The target is a ferrous iron transporter FeoA-like domain-containing protein from Bacillaceae: MVLADLKQGEKATIKDLSSLNQLVKTRLMNLGIYLGSEVNVKTKMPLGGPCVVECNGQRIGIRLHEANSIRVEKK

The starting binder is a nanobody of 117 residues: EVQLVESGGGLVQPGRSLTLSCAASGSISDDYVDGWYRQAPGKQRELVAAIDGDRTEYADSVKGRFTISRDNAKNSIYLQMNSLRPEDTALYYCARLLLYRDATEYWGQGTQVTVSS

The site on the target includes a largely nonpolar patch (M45, P46, L47, P50 and V52), a strand running from Q58 to G61, the loop residue R63, and the helical residues V24, R27, L28, L31 and E66. The starting binder lays its CDR3 loop along that strand and covers the patch with both framework and loop residues. Numbering is sequential along each chain and follows no antibody scheme.

All structures and outcomes here are computed predictions, not measurements. Each variant is built on and compared with the incumbent, the best design so far.

The binder's E105, in CDR3, rests against target M45. What is your call on E to R at position 105: keep, cut, or indifferent?

Result: Keep; predicted binding improves, and this variant becomes the incumbent. R105 only grazes M45. Elsewhere, binder D31 gains a salt bridge to target R63 and binder A103 settles against target R59, while a few other contacts lapse. The benefit may come from removing a negative charge near a nonpolar patch, or from these wider adjustments.

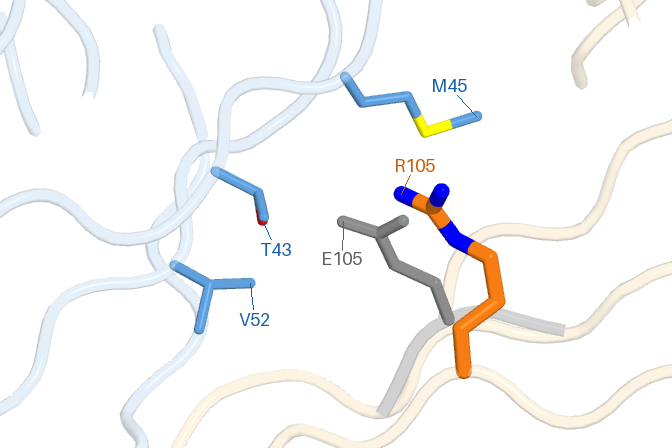
E to R at position 105 beside target T43, M45 and V52, with the old side chain gray, the new one orange and target residues blue. These views use one predicted model apiece and draw its polar contacts as dashes; the text goes by what most predictions agree on, which may be fewer bonds.

The binder's Y58, in CDR2, just brushes target L47. Is Y to W at position 58 worth making?

Result: Probably not; binding is predicted to fall. The larger ring makes the same marginal contact, so the contacts do not explain the loss.

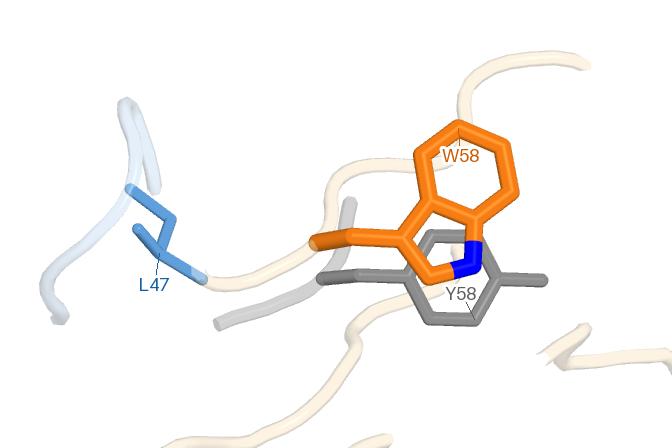
Y to W at position 58, with target L47.

In CDR3, the binder's Y100 lies against target R27 and L28, hydrogen bonds to E66, and pairs its backbone with that of G61. Does Y to R at position 100 reduce affinity for the target?

Result: No, predicted affinity stays about the same, and Y100 remains. Arginine still lies against target R27, despite their like charges, but loses the other contacts. Why this costs so little is unclear, though its long side chain may replace some of the ring's packing.

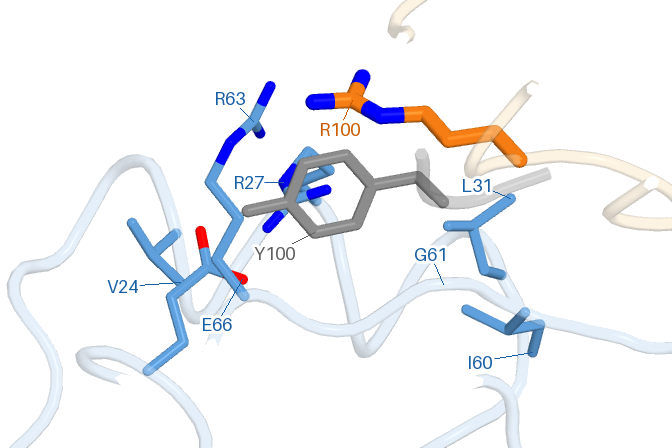
Y to R at position 100, with target residues including R27, G61, R63 and E66.

The binder's E57, in CDR2, sits against target L47. Keep, cut, or indifferent: how do you judge E to N at position 57?

Result: Keep; modelled binding improves, and N57 joins R105 in the incumbent. Asparagine holds the same contact. Binder Y100 regains a hydrogen bond to target R63, while binder R55 loses one to the backbone of target G48. A short, neutral polar group plausibly sits beside the leucine more comfortably than a charged one.

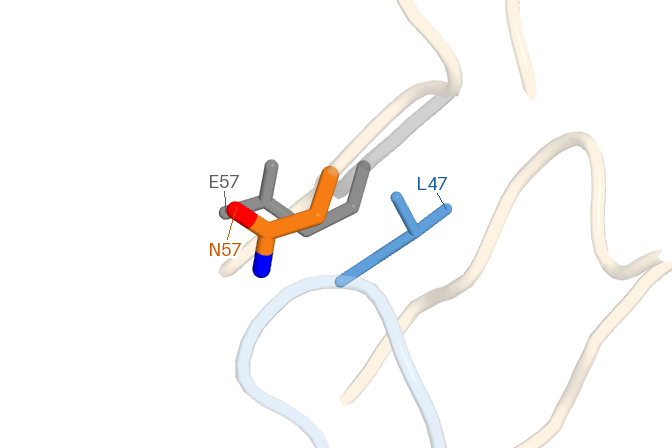
E to N at position 57, with target L47.

The binder's A103 nestles against target V52, R59 and I60 and forms a backbone hydrogen bond with R59, while R105 skims target M45. Is it worth combining A to M at position 103 with R to L at position 105?

Result: Probably not; binding is predicted to fall sharply. M103 keeps its hold on R59 but loses V52 and I60, and L105 hardly reaches M45. Binder V33 and L47 also come away from target M45. Methionine may be too large for the alanine's place, although the two mutations cannot be judged separately.

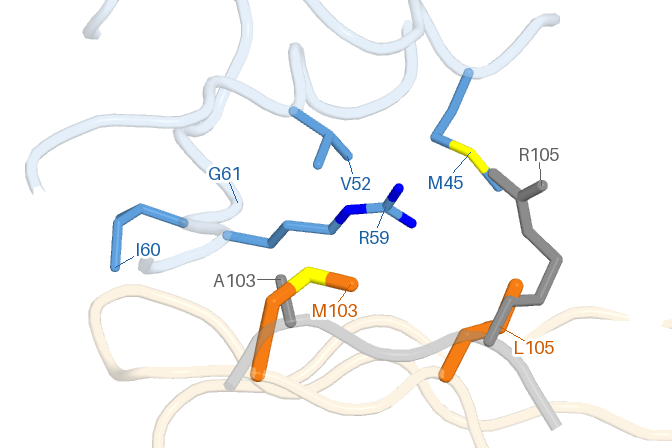
A to M at position 103 and R to L at position 105, with target M45, V52 and R59 to G61.

The binder's V33 touches target M45 and P50, and its L97 touches target P50 and V52. Does V to D at position 33, together with L to M at position 97, reduce affinity?

Result: Yes, it reduces predicted affinity. D33 retains only P50, and M97 trades P50 for M45. Placing a charge against a nonpolar surface is a likely cost, but the altered fit at position 97 could also contribute.

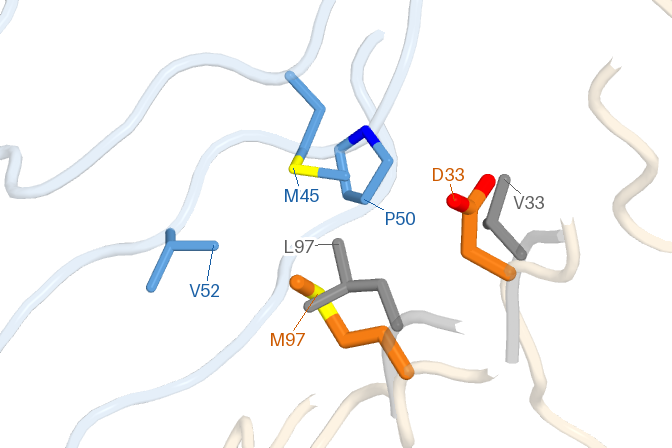
V to D at position 33 and L to M at position 97, with target M45, P50 and V52.

In the incumbent, R55 of CDR2 hydrogen bonds to target H65. What is your call on R to Y at position 55: keep, cut, or indifferent?

Result: Indifferent; computed binding is flat, and R55 stays. Tyrosine finds no lasting contact with the target, which suggests that the hydrogen bond contributes little.

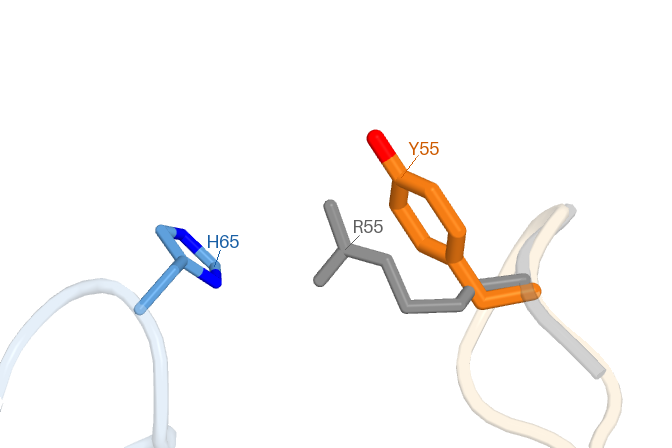
R to Y at position 55, with target H65.

The binder's Y100 now touches target R27, L28 and E66, with hydrogen bonds to R63, E66 and the G61 backbone. Would Y to T at position 100 be worthwhile?

Result: Probably not; weaker binding is expected. Threonine makes no stable contact, and a new salt bridge from binder D102 to target R59 does not make up the difference. Since arginine is tolerated here, reach may matter more than having a hydroxyl group.

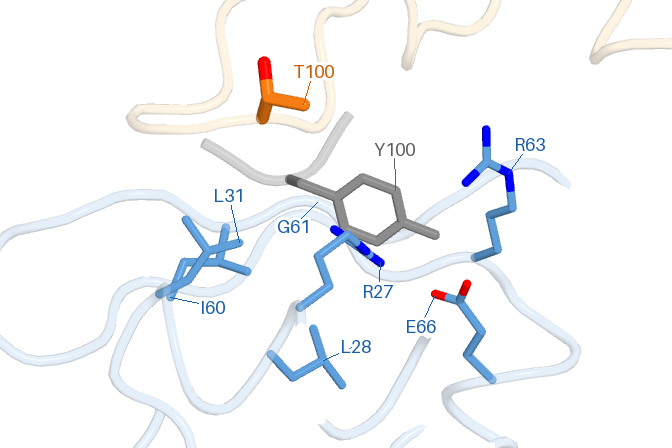
Y to T at position 100, with target residues including R27, L28, G61, R63 and E66.

The binder's R101 leans on target L31, and D102 bonds backbone to backbone with target R59. Does R to K at position 101, with D to G at position 102, lower affinity?

Result: No, modelled affinity is essentially unchanged, and the incumbent stands. Both contacts survive, though binder A103 loses its backbone bond to R59. Lysine offers a similar hydrocarbon stretch and a backbone bond needs no side chain, which probably explains the tolerance.

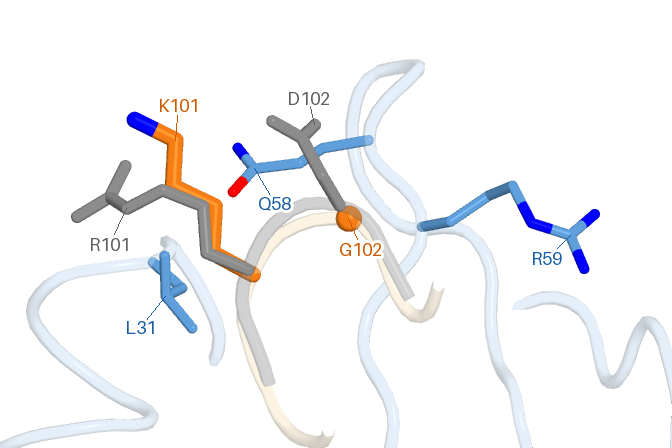
R to K at position 101 and D to G at position 102, with target L31, Q58 and R59.

The binder's L97, in CDR3, spans target P50 and V52. Keep, cut, or indifferent on L to I at position 97?

Result: Cut; predicted binding worsens. Isoleucine touches target M45 and P50 but misses V52. The two side chains are equal in size, so the position of the branch seems to matter.

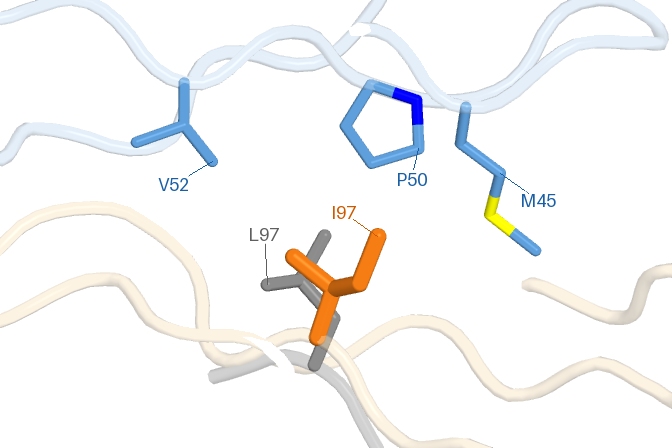
L to I at position 97, with target M45, P50 and V52.

The binder's R105 makes only glancing contact with target M45. Is R to K at position 105 worth it?

Result: Not for binding; no real change is expected, so R105 stays. Lysine does about as well without any persistent target contact. The earlier gain here therefore seems to reflect charge more than a particular arginine interaction.

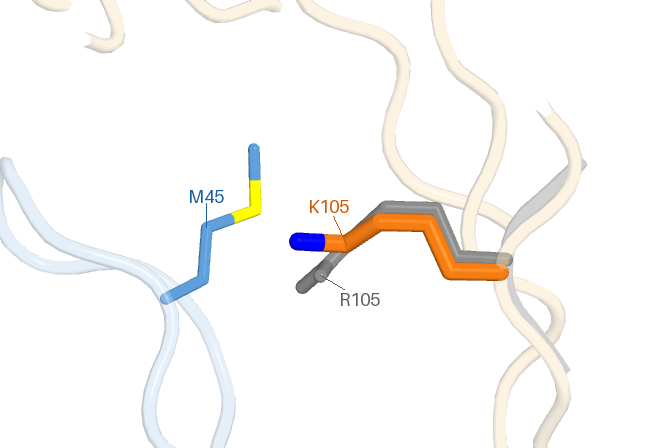
R to K at position 105, with target M45.

The binder's D34 has no regular partner on the target, while N57 rests on target L47. Does D to Y at position 34, plus N to F at position 57, reduce affinity?

Result: Yes, predicted affinity drops steeply. Y34 also stays clear of the target, F57 touches target L47 and G48, and binder D31 loses its salt bridge to target R63. Either bulky ring could disturb the fit, and this pair cannot tell us which.

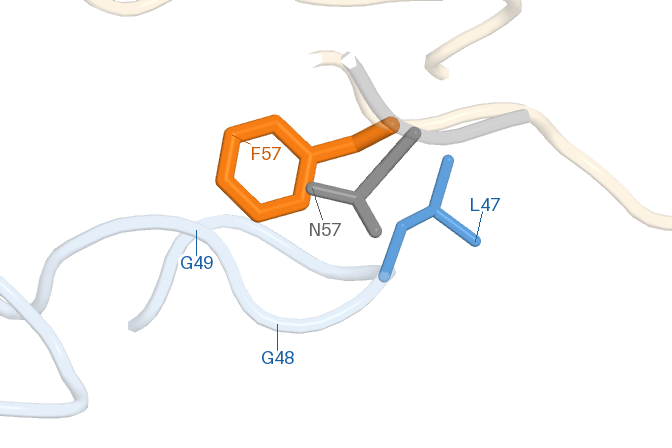
N to F at position 57, with target L47, G48 and G49.

The binder's L99 fits against target P50, G61 and R63. How would you call L to V at position 99: keep, cut, or indifferent?

Result: Cut; computed binding weakens. Valine retains only R63. Binder V33 and L47 also lose target M45, and binder A103 loses its backbone bond to target R59. Leucine's extra length appears to help seat the surrounding interface.

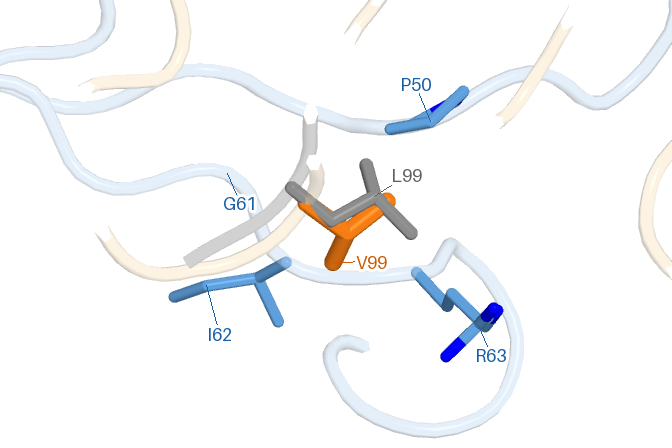
L to V at position 99, with target P50, G61, I62 and R63.

Consider again the binder's N57, which lies against target L47. Is N to I at position 57 worth making?

Result: Probably not; a large loss of binding is predicted. Isoleucine still touches target L47, but the binder's own L47 no longer does. Contacts shift in CDR3 too, with Y100 losing its hydrogen bond to target R63 and R101 leaving target L31. A branched nonpolar group may crowd this spot and shift the binder, even though its neighbour is hydrophobic.

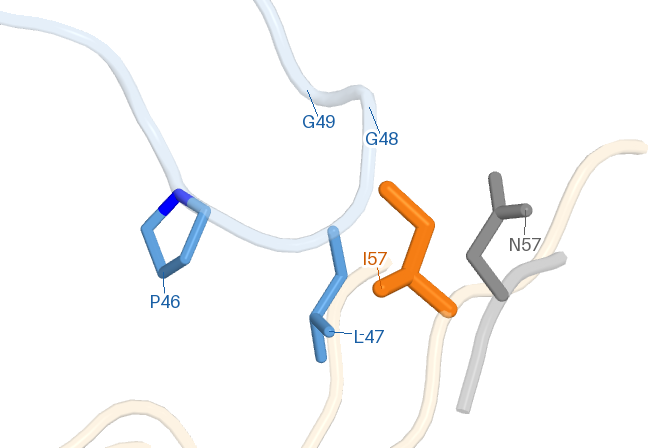
N to I at position 57, with target P46 to G49.

The binder's V33 covers target M45 and P50, while Y100 engages target R27, L28, G61, R63 and E66. Does V to L at position 33, with Y to V at position 100, weaken affinity?

Result: Yes, by a wide margin in the prediction. L33 keeps only P50, and V100 merely grazes target R59, with binder L99 taking over the backbone bond to G61. The loss echoes that with threonine, another short, branched residue at position 100, but L33 may share the blame.

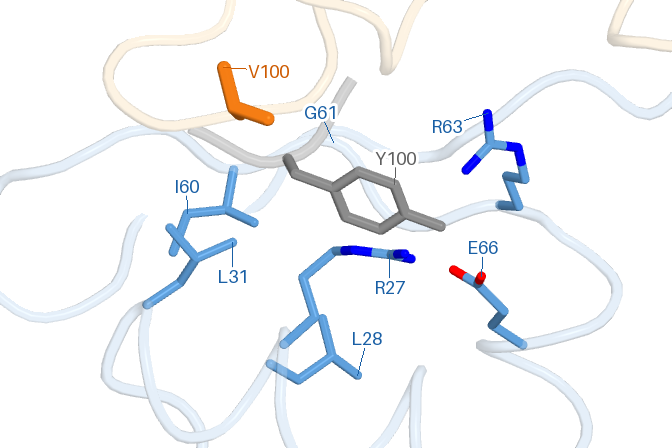
Y to V at position 100, with target residues including R27, L28, G61, R63 and E66.

The binder's N57 meets target L47, and A103 sits against target V52, R59 and I60. Keep, cut, or indifferent on N to L at position 57 with A to V at position 103?

Result: Cut; modelled binding is far worse. L57 keeps its contact, but V103 scarcely reaches R59, and both binder positions 102 and 103 lose their backbone bonds to that residue. Added bulk may pry CDR3 off the target strand, although a nonpolar residue at position 57 is also suspect.

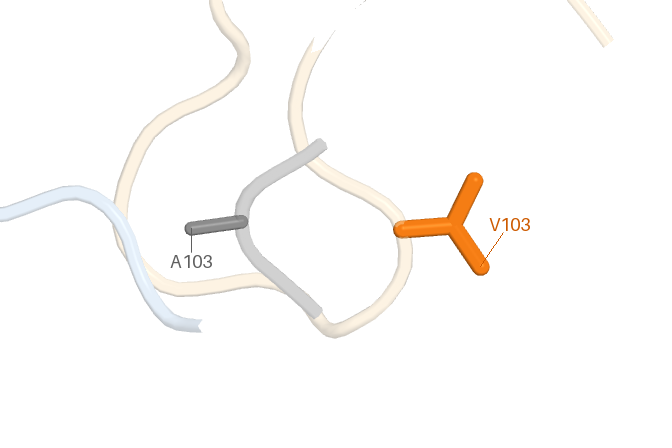
A to V at position 103, with the old binder laid onto the new pose and no target residue close enough to draw.

The binder's D31, in CDR1, forms salt bridges with target R27 and R63, whereas L98 has no sustained target contact. Is D to S at position 31, together with L to P at position 98, worth it?

Result: Probably, yes. A gain in binding is predicted, and both mutations enter the incumbent. S31 only brushes R27 and P98 makes no firm contact, so the contacts do not account for the gain. Proline might stiffen CDR3 in a useful shape, and salt bridges can be worth little once the cost of shedding water is paid, but neither mutation is tested alone.

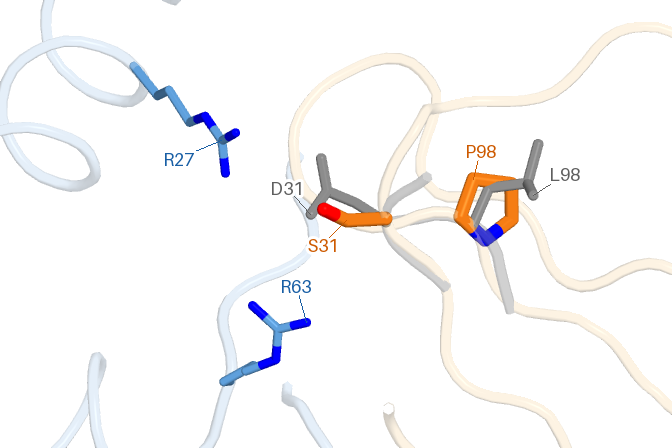
D to S at position 31 and L to P at position 98, with target R27 and R63.

The binder's L97 still rests on target P50 and V52. Does L to G at position 97 reduce affinity?

Result: Yes, affinity is predicted to drop. Glycine loses both contacts, probably leaving a gap over the nonpolar patch and perhaps loosening the loop.

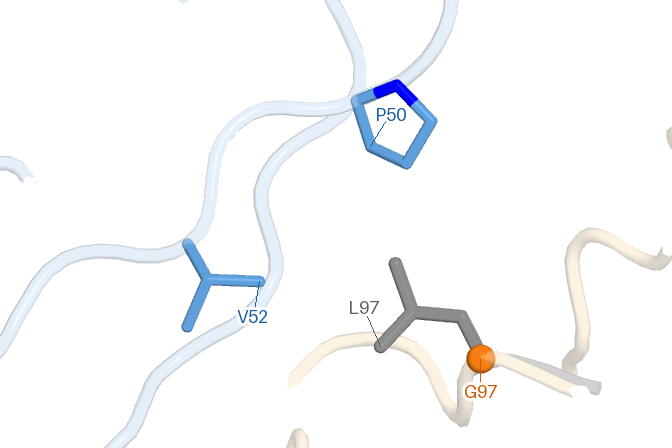
L to G at position 97, with target P50 and V52.

The best design overall carries D to S at position 31, E to N at position 57, L to P at position 98 and E to R at position 105. It is predicted to bind far better than the starting nanobody, and its interface is modelled with confidence.

Its sequence is: EVQLVESGGGLVQPGRSLTLSCAASGSISDSYVDGWYRQAPGKQRELVAAIDGDRTNYADSVKGRFTISRDNAKNSIYLQMNSLRPEDTALYYCARLPLYRDATRYWGQGTQVTVSS

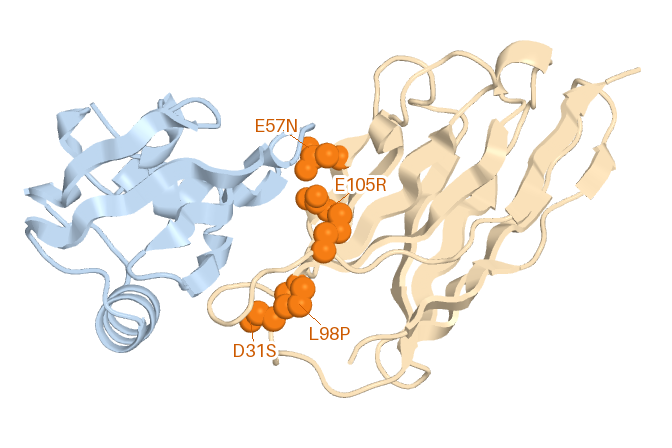
The whole final complex, with the target pale blue, the binder pale orange and side chains that differ from the start as orange spheres.

Against this target, the predictions favor closely fitted nonpolar side chains over the patch from M45 to V52, supplied by the binder's V33, L47, L97 and L99. Leucine is preferred at positions 97 and 99, where the shorter or differently branched replacements lose ground. Along the target strand, binder positions 100, 102 and 103 provide backbone hydrogen bonds. Position 100 appears to need a long side chain, with tyrosine making the fullest contacts and arginine tolerated. Position 103 seems safest as a small alanine, though its larger replacements appear only in paired mutations. Binder D52 keeps a salt bridge to target R63, whose value is untested.

Around that core, the predictions favor a small, neutral polar residue at binder position 57, a positive charge over a negative one at 105, and S31 paired with P98. Positions 55, 101 and 102 allow some latitude. They argue against bulky nonpolar residues at 57, short branched ones at 99 or 100 and, more tentatively, added charge or bulk at 33.